Our target is the Large polyvalent protein-associated domain-containing protein from Eubacteriales, possibly a single domain of it: MLGRLISDCEYYLGYGYRDPDKLWAHDEKEQIEKIKKIWLSFSELEKPEWLTWEQIIAYEKEMCK

We start from this antibody Fv, numbered sequentially along each chain: VH: EVQLQQSGPELEKPGASVKISCKASGYAFFLLNFNWVKQSNGKSLEWIGNISAKYGDTSYNQKFKGRATLTVDKSSSTAYMQLKSLTSEDSAVYYCARSWAGGPLMDYWGQGTTLTVSS VL: DIQMTQSPASLSASVGETVTITCRASKNIDKRVAWYQQKQGKSPQLLVYNAKNLAEGVPSRFSGSGSGTQFSLKINSLQPEDFGSYYCQHLVSTPPTFGGGTKLEIK

Predicted structure:
């Protein structure tokens, strides 16, 4: 689930030309909130190595202007 | 605001190598692809290749494959293009340009770096 | 590779005139074309993406159109600051090639 949400963000920023309908949530703020909820639900040992909190904040700053 | 600052002019001899830098400022470095474009005679634009800041993977125009090498340094937020085996035909202005991850659109360009190759 | 054939190569026009620059792709590229403006001594700047969408800050006198293989950039009521070169580029595949450019000179 988390992987799909991030792939949607990357498509949105690039080839999708910032069309929110390309996001799972159809809204930038809701997309980021969903990502944060899922990421925070992992214990420290279960956090995905491929996604850091700093990266989530960078997606948020760029998408939720 | 993201800015792309390129290294200064280069003067080289045929057969040499050159390495041009492109420093990105701003918080979004890992979201960027760095594209490199050659402008010859103040007119012709040729895409050289790109590199993903996040993944480090590269794509090259076949015309430059084997001569151009693209790298990134995450710690300095800098992309590099190395061009080897220089000839006078490599004399041009070289631009770095950003695109966002997952897309090819070059929405911001650096100021350019002039390369002169003469014997 | 997809070729972008841009015309005219050069164009002279007076302030206040309307000009049109065209670009033809050798293959169907849908709407995946960008237009750039390069003023003398400066780097290129994005004007239009996805054939018709104006980049942020671009005056409404610029418009893009087309799909498939035929694309146009139109400049209404030409201003002195519009002097320079214009390029199209396809964004479909590697390499994303540019058109040959159009030099717009103020008469």

Every structure and every verdict on binding here comes from computation, not from experiment.

## Step 1: Heavy-chain 27 and 103

We begin with heavy-chain Y27T/G103R, which ranks lower than its parent, the starting design. CDR-H1 loses an aromatic ring, and CDR-H3 trades a flexible glycine for a long, charged side chain. Neither design can be placed reliably on the target, so contacts offer no explanation. We keep the parent.

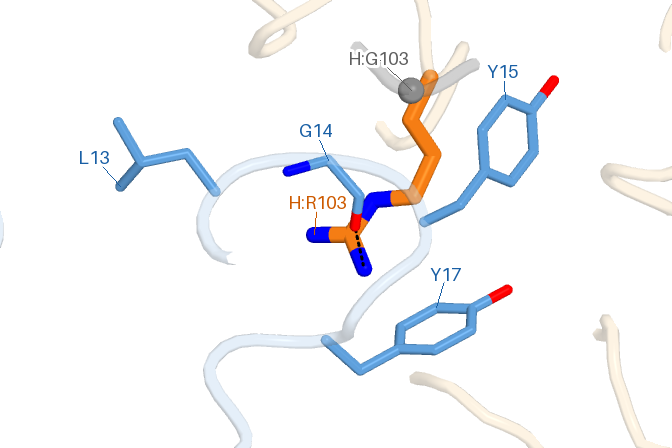
Heavy-chain G103R, with the old residue in gray, the new in orange, and target L13, G14, Y15 and Y17 in blue. These views use one predicted model apiece and draw its polar contacts as dashes; some don't hold up in repeat predictions, and the text doesn't count them.

## Step 2: Heavy-chain 54 and 100

Next comes heavy-chain K54R/W100L, and it ranks higher. Where the parent's placement is uncertain, we now have an interface to read. In CDR-H2, R54 forms a salt bridge with target E10. In CDR-H3, L100 rests against target L13 and E62, both in helices. Leucine may fit where tryptophan is too bulky, though this step cannot separate the edits. Both carry forward.

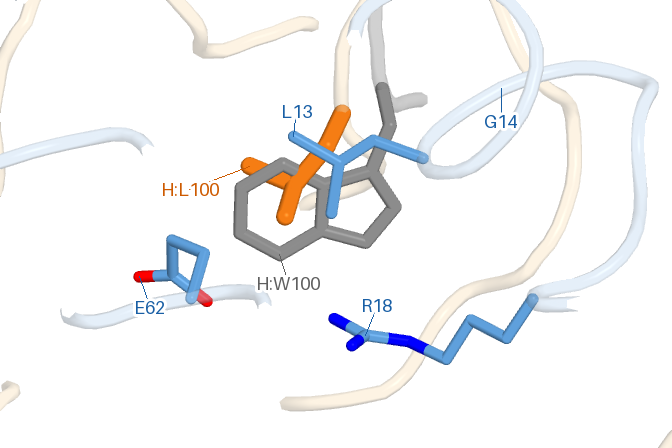
Heavy-chain W100L with target L13, G14, R18 and E62.

## Step 3: Heavy-chain 100 and 101, light-chain 32

Heavy-chain L100T/A101L with light-chain R32N ranks far lower. In the parent, heavy-chain L100 and A101 both touch target L13, and light-chain R32 lies against target Y17. The variant has no dependable placement. Shorter, polar replacements for the leucine and arginine may sacrifice packing, but we cannot single out an edit.

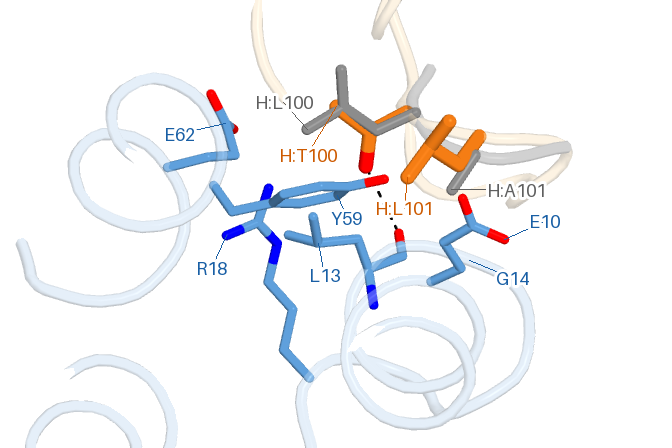
Heavy-chain L100T/A101L with target E10, L13, Y59 and E62.

## Step 4: Heavy-chain 30 and 102

With heavy-chain F30A/G102F, the design ranks far lower. The parent's F30 covers a helical patch of target Q55, A58 and Y59, while its G102 makes a backbone hydrogen bond to target Y15. The new complex is too uncertain to read. Alanine presumably covers less of that patch, and phenylalanine may disturb a backbone shape that glycine allows.

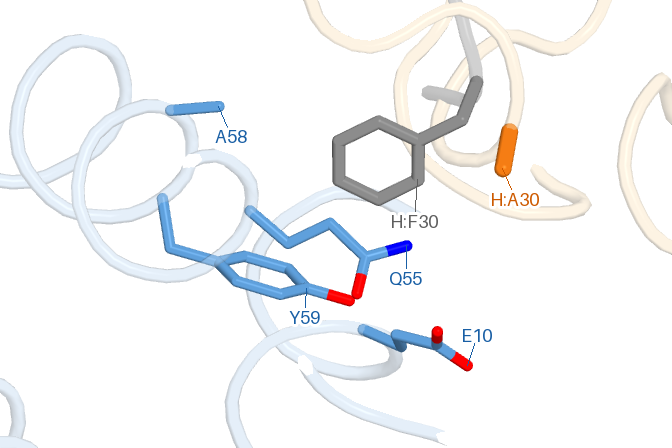
Heavy-chain F30A with target E10, Q55, A58 and Y59.

## Step 5: Heavy-chain 26 and 103

Now take heavy-chain G26L/G103K: it ranks far lower. In the parent, G26 has no consistent contact, and G103 only grazes target G14 and Y15. Those contacts explain little, and the variant's position is unresolved. Perhaps one of these loops needs glycine's flexibility or small size.

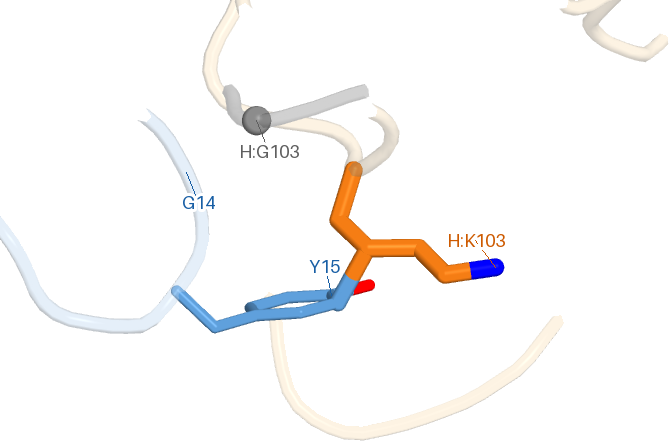
Heavy-chain G103K with target G14 and Y15.

## Step 6: Heavy-chain 101, light-chain 49 and 56

Combining heavy-chain A101N with light-chain Y49R/E56L gives a lower rank. Beforehand, heavy-chain A101 touches target E10 and L13, light-chain framework Y49 lies against target R18, and light-chain E56 forms a salt bridge with target K65. We have no trustworthy contacts afterward. Still, leucine cannot make that bridge, and an arginine could repel target R18.

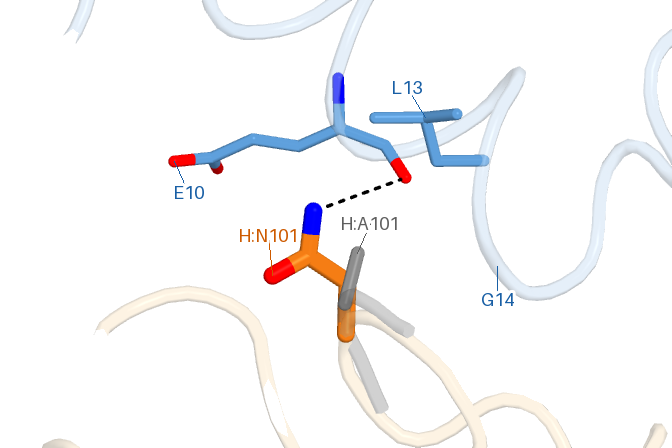
Heavy-chain A101N with target E10, L13 and G14.

## Step 7: Heavy-chain 98 and 100

Heavy-chain R98L/L100F ranks lower. The parent's R98 sits near like charges, target R18 and K65, but also pairs with target E62. Leucine removes the attraction along with any repulsion, and phenylalanine may crowd the space beside target L13 and E62. Without a reliable model of the variant, both explanations stay tentative.

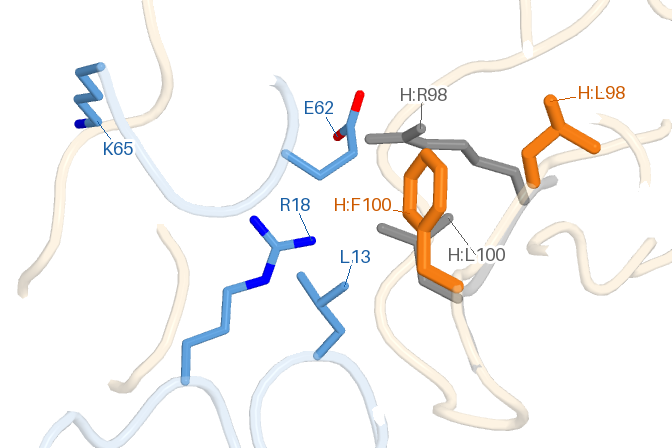
Heavy-chain R98L/L100F with target L13, R18, E62 and K65.

## Step 8: Heavy-chain 30, light-chain 32

Pair heavy-chain F30Y with light-chain R32I, and the design ranks lower. One edit adds a hydroxyl to the ring facing target Q55, A58 and Y59. The other puts a short, branched side chain where arginine meets target Y17. Either could upset packing, but the new contacts are uncertain.

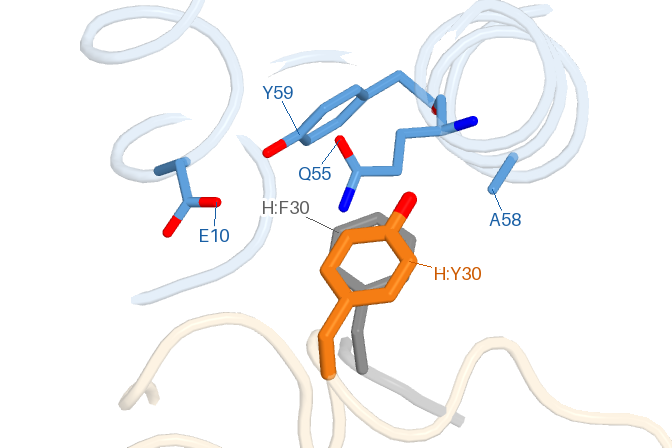
Heavy-chain F30Y with target E10, Q55, A58 and Y59.

## Step 9: Heavy-chain 30 and 108

Heavy-chain F30Y/Y108N also ranks lower, and it finds no clear placement. The parent's Y108 makes no regular contact, so suspicion falls on F30Y, shared with the previous step. The helical patch may prefer a plain ring, although we never see that edit alone.

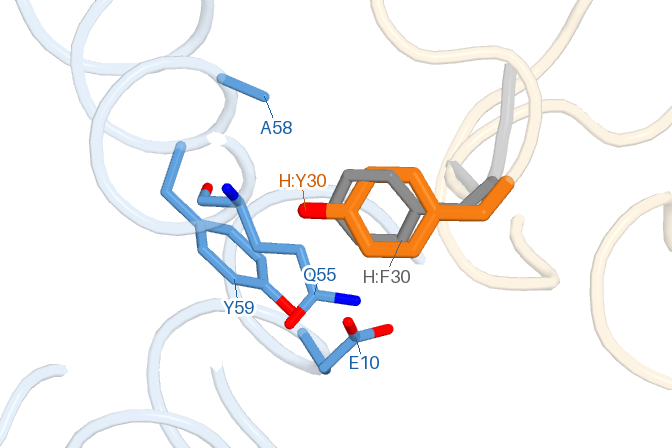
Heavy-chain F30Y beside target E10, Q55, A58 and Y59.

## Step 10: Heavy-chain 54, light-chain 50

Heavy-chain R54K with light-chain N50V ranks about level with the parent. Lysine keeps the salt bridge to target E10, and valine, like asparagine, touches target Y17. Elsewhere, target R18 loses its contacts with heavy-chain D107 and light-chain Y49, while that aspartate is no longer close to the like charge of target E62.

Either positive residue seems to serve at heavy-chain 54, which hints that W100L matters more in step 2. The step 2 design remains our parent.

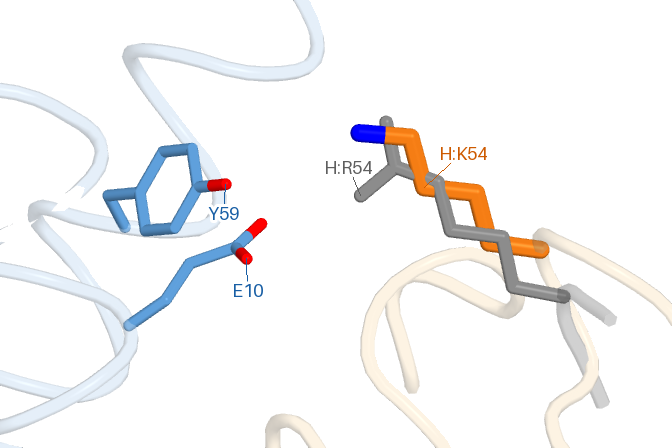
Heavy-chain R54K with target E10 and Y59.

## Step 11: Heavy-chain 30, 100 and 108

For heavy-chain F30I/L100Q/Y108R, the rank is far lower. We lose the ring against target Q55, A58 and Y59, put a polar amide where leucine meets target L13, and add charge at a position with no stable contact. Poorer hydrophobic packing is plausible, but there is no dependable complex to confirm it.

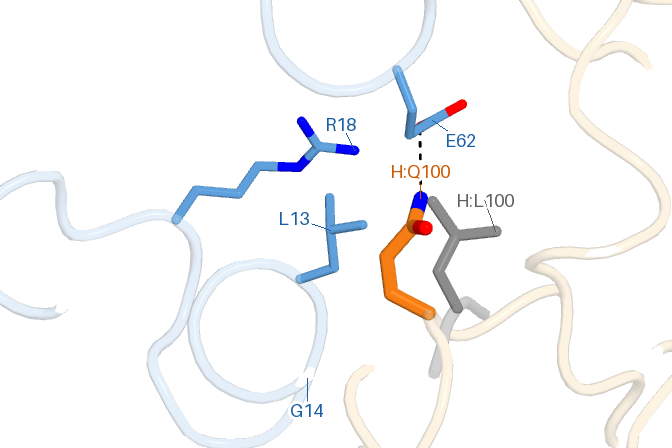
Heavy-chain L100Q with target L13, G14, R18 and E62.

## Step 12: Heavy-chain 101 and 104

Heavy-chain A101F/P104L ranks higher. Phenylalanine keeps alanine's contacts with target E10 and L13 and also reaches Y59. Where proline lies against target Y15, leucine makes a backbone hydrogen bond to target Y17. The ring may fill spare room, while replacing proline frees the backbone and supplies an amide hydrogen.

The surroundings shift too. Heavy-chain L31 moves from target Y59 to E62, and target Y17 gains packing from heavy-chain L105 while losing it from light-chain N50. Heavy-chain D107 loses its salt bridge to target R18. We carry both edits forward.

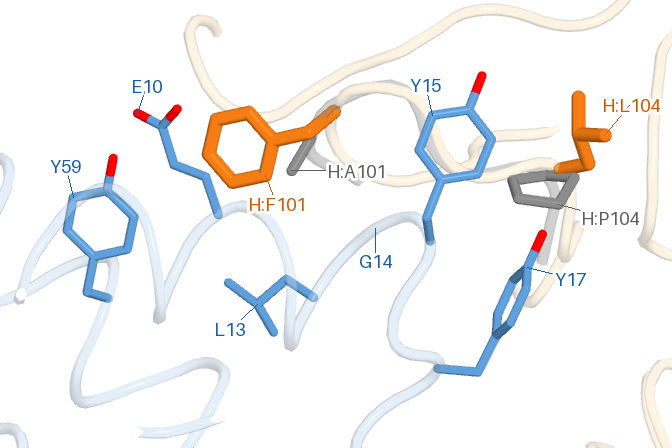
Heavy-chain A101F/P104L with target E10, L13, Y15, Y17 and Y59.

## Step 13: Heavy-chain 31, light-chain 94

Add heavy-chain L31M and light-chain T94P, and the design ranks higher. Leucine touches target E62, whereas methionine spans A58, Y59 and E62, perhaps because its flexible chain follows the helix better. The proline brushes target Y15, where threonine has no lasting contact. The contacts point toward methionine, but the edits share the result, and both join the parent.

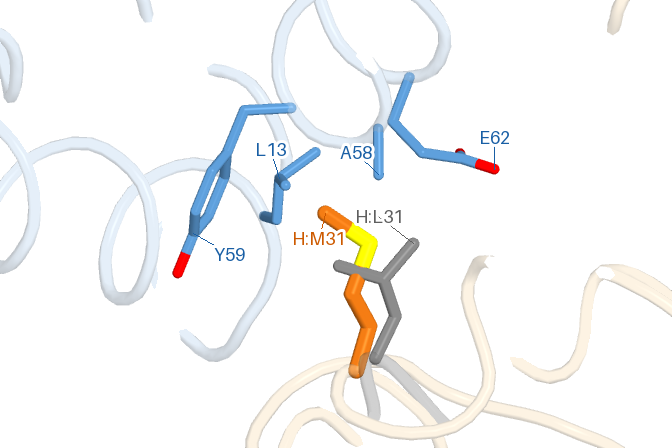
Heavy-chain L31M with target L13, A58, Y59 and E62.

## Step 14: Heavy-chain 30 and 101

Heavy-chain F30Y/F101N ranks far lower. Tyrosine only skims target Q55, giving up phenylalanine's packing across Q55, A58 and Y59. Asparagine hydrogen-bonds to the backbone of target E10 but loses the ring's packing on E10, L13 and Y59. Heavy-chain D107 regains its bridge to target R18. Apparently these polar gains cannot repay the lost packing.

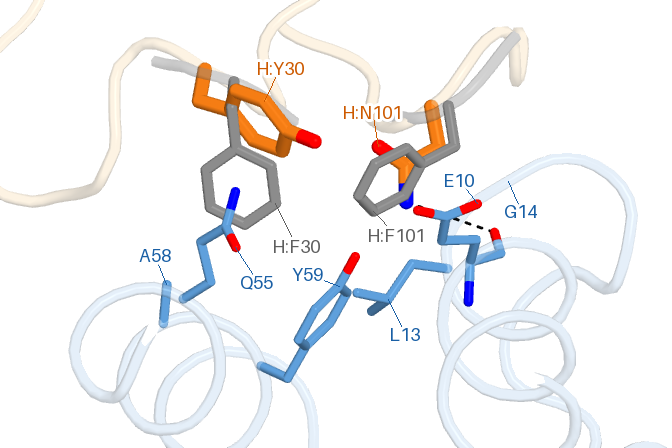
Heavy-chain F30Y/F101N with target E10, L13, Q55, A58 and Y59.

## Step 15: Heavy-chain 31, 100 and 104

With heavy-chain M31F/L100S/L104I, we get a far lower rank. Phenylalanine keeps methionine's partners and adds target L13. Serine, however, retains target L13 but loses E62. Isoleucine only grazes target Y15 and Y17, without leucine's backbone hydrogen bond, possibly because it branches closer to the backbone. The CDR-H3 losses seem the likelier cause, and the parent stays.

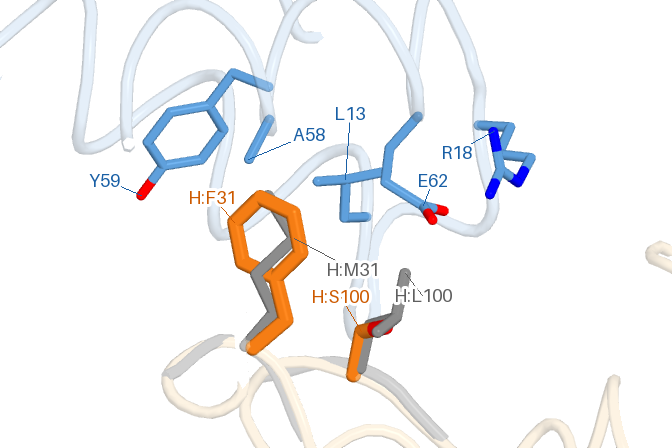
Heavy-chain M31F/L100S with target L13, A58, Y59 and E62.

## Step 16: Heavy-chain 33, light-chain 53 and 93

Heavy-chain N33T with light-chain N53K/S93N ranks higher. These positions, in CDR-H1, CDR-L2 and CDR-L3, make no persistent target contact before or after, so contacts do not explain the gain. An indirect effect on loop shape is possible. All three edits carry forward.

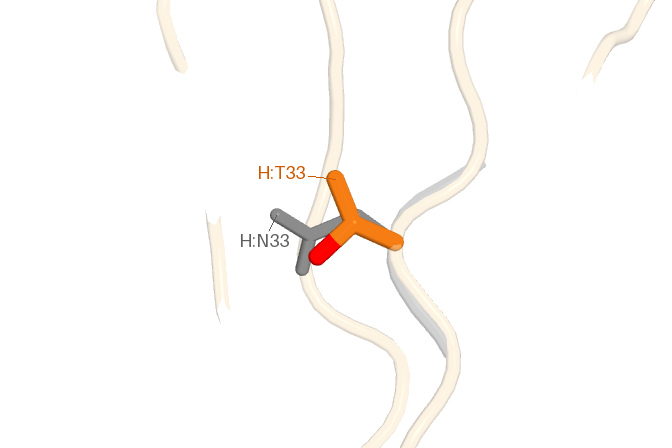
Heavy-chain N33T, with no target residue near enough to draw.

## The resulting design

Step 16 gives our best design, ranking far higher than the start, with a confidently predicted interface. It carries heavy-chain L31M/N33T/K54R/W100L/A101F/P104L and light-chain N53K/S93N/T94P.

Here is its sequence: VH: EVQLQQSGPELEKPGASVKISCKASGYAFFMLTFNWVKQSNGKSLEWIGNISARYGDTSYNQKFKGRATLTVDKSSSTAYMQLKSLTSEDSAVYYCARSLFGGLLMDYWGQGTTLTVSS VL: DIQMTQSPASLSASVGETVTITCRASKNIDKRVAWYQQKQGKSPQLLVYNAKKLAEGVPSRFSGSGSGTQFSLKINSLQPEDFGSYYCQHLVNPPPTFGGGTKLEIK

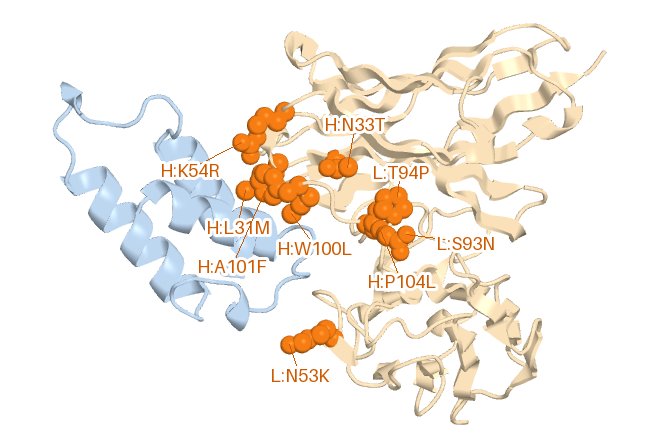
The whole final complex, with the target pale blue, the binder pale orange, and side chains changed from the start as orange spheres.

So what does this target want? The predictions favor hydrophobic cover for its helices: heavy-chain F30 and M31 over target A58 and Y59, with a medium-sized leucine at heavy-chain 100 and a ring at 101 against target L13. Positive charges accompany them, with arginine or lysine at heavy-chain 54 for target E10, and heavy-chain R98 for target E62.

Along the target's loop, the favored design makes backbone hydrogen bonds from heavy-chain G102 and L104 to target Y15 and Y17, respectively. Heavy-chain L105 and light-chain R32, N50 and L91 surround target Y17, while light-chain Y49 lies against target R18.

Because the edits come in groups, the warnings are provisional. The predictions disfavor replacing heavy-chain F30, even with tyrosine, putting polar side chains at heavy-chain 100 or 101, and swapping the CDR-H3 glycines for large residues.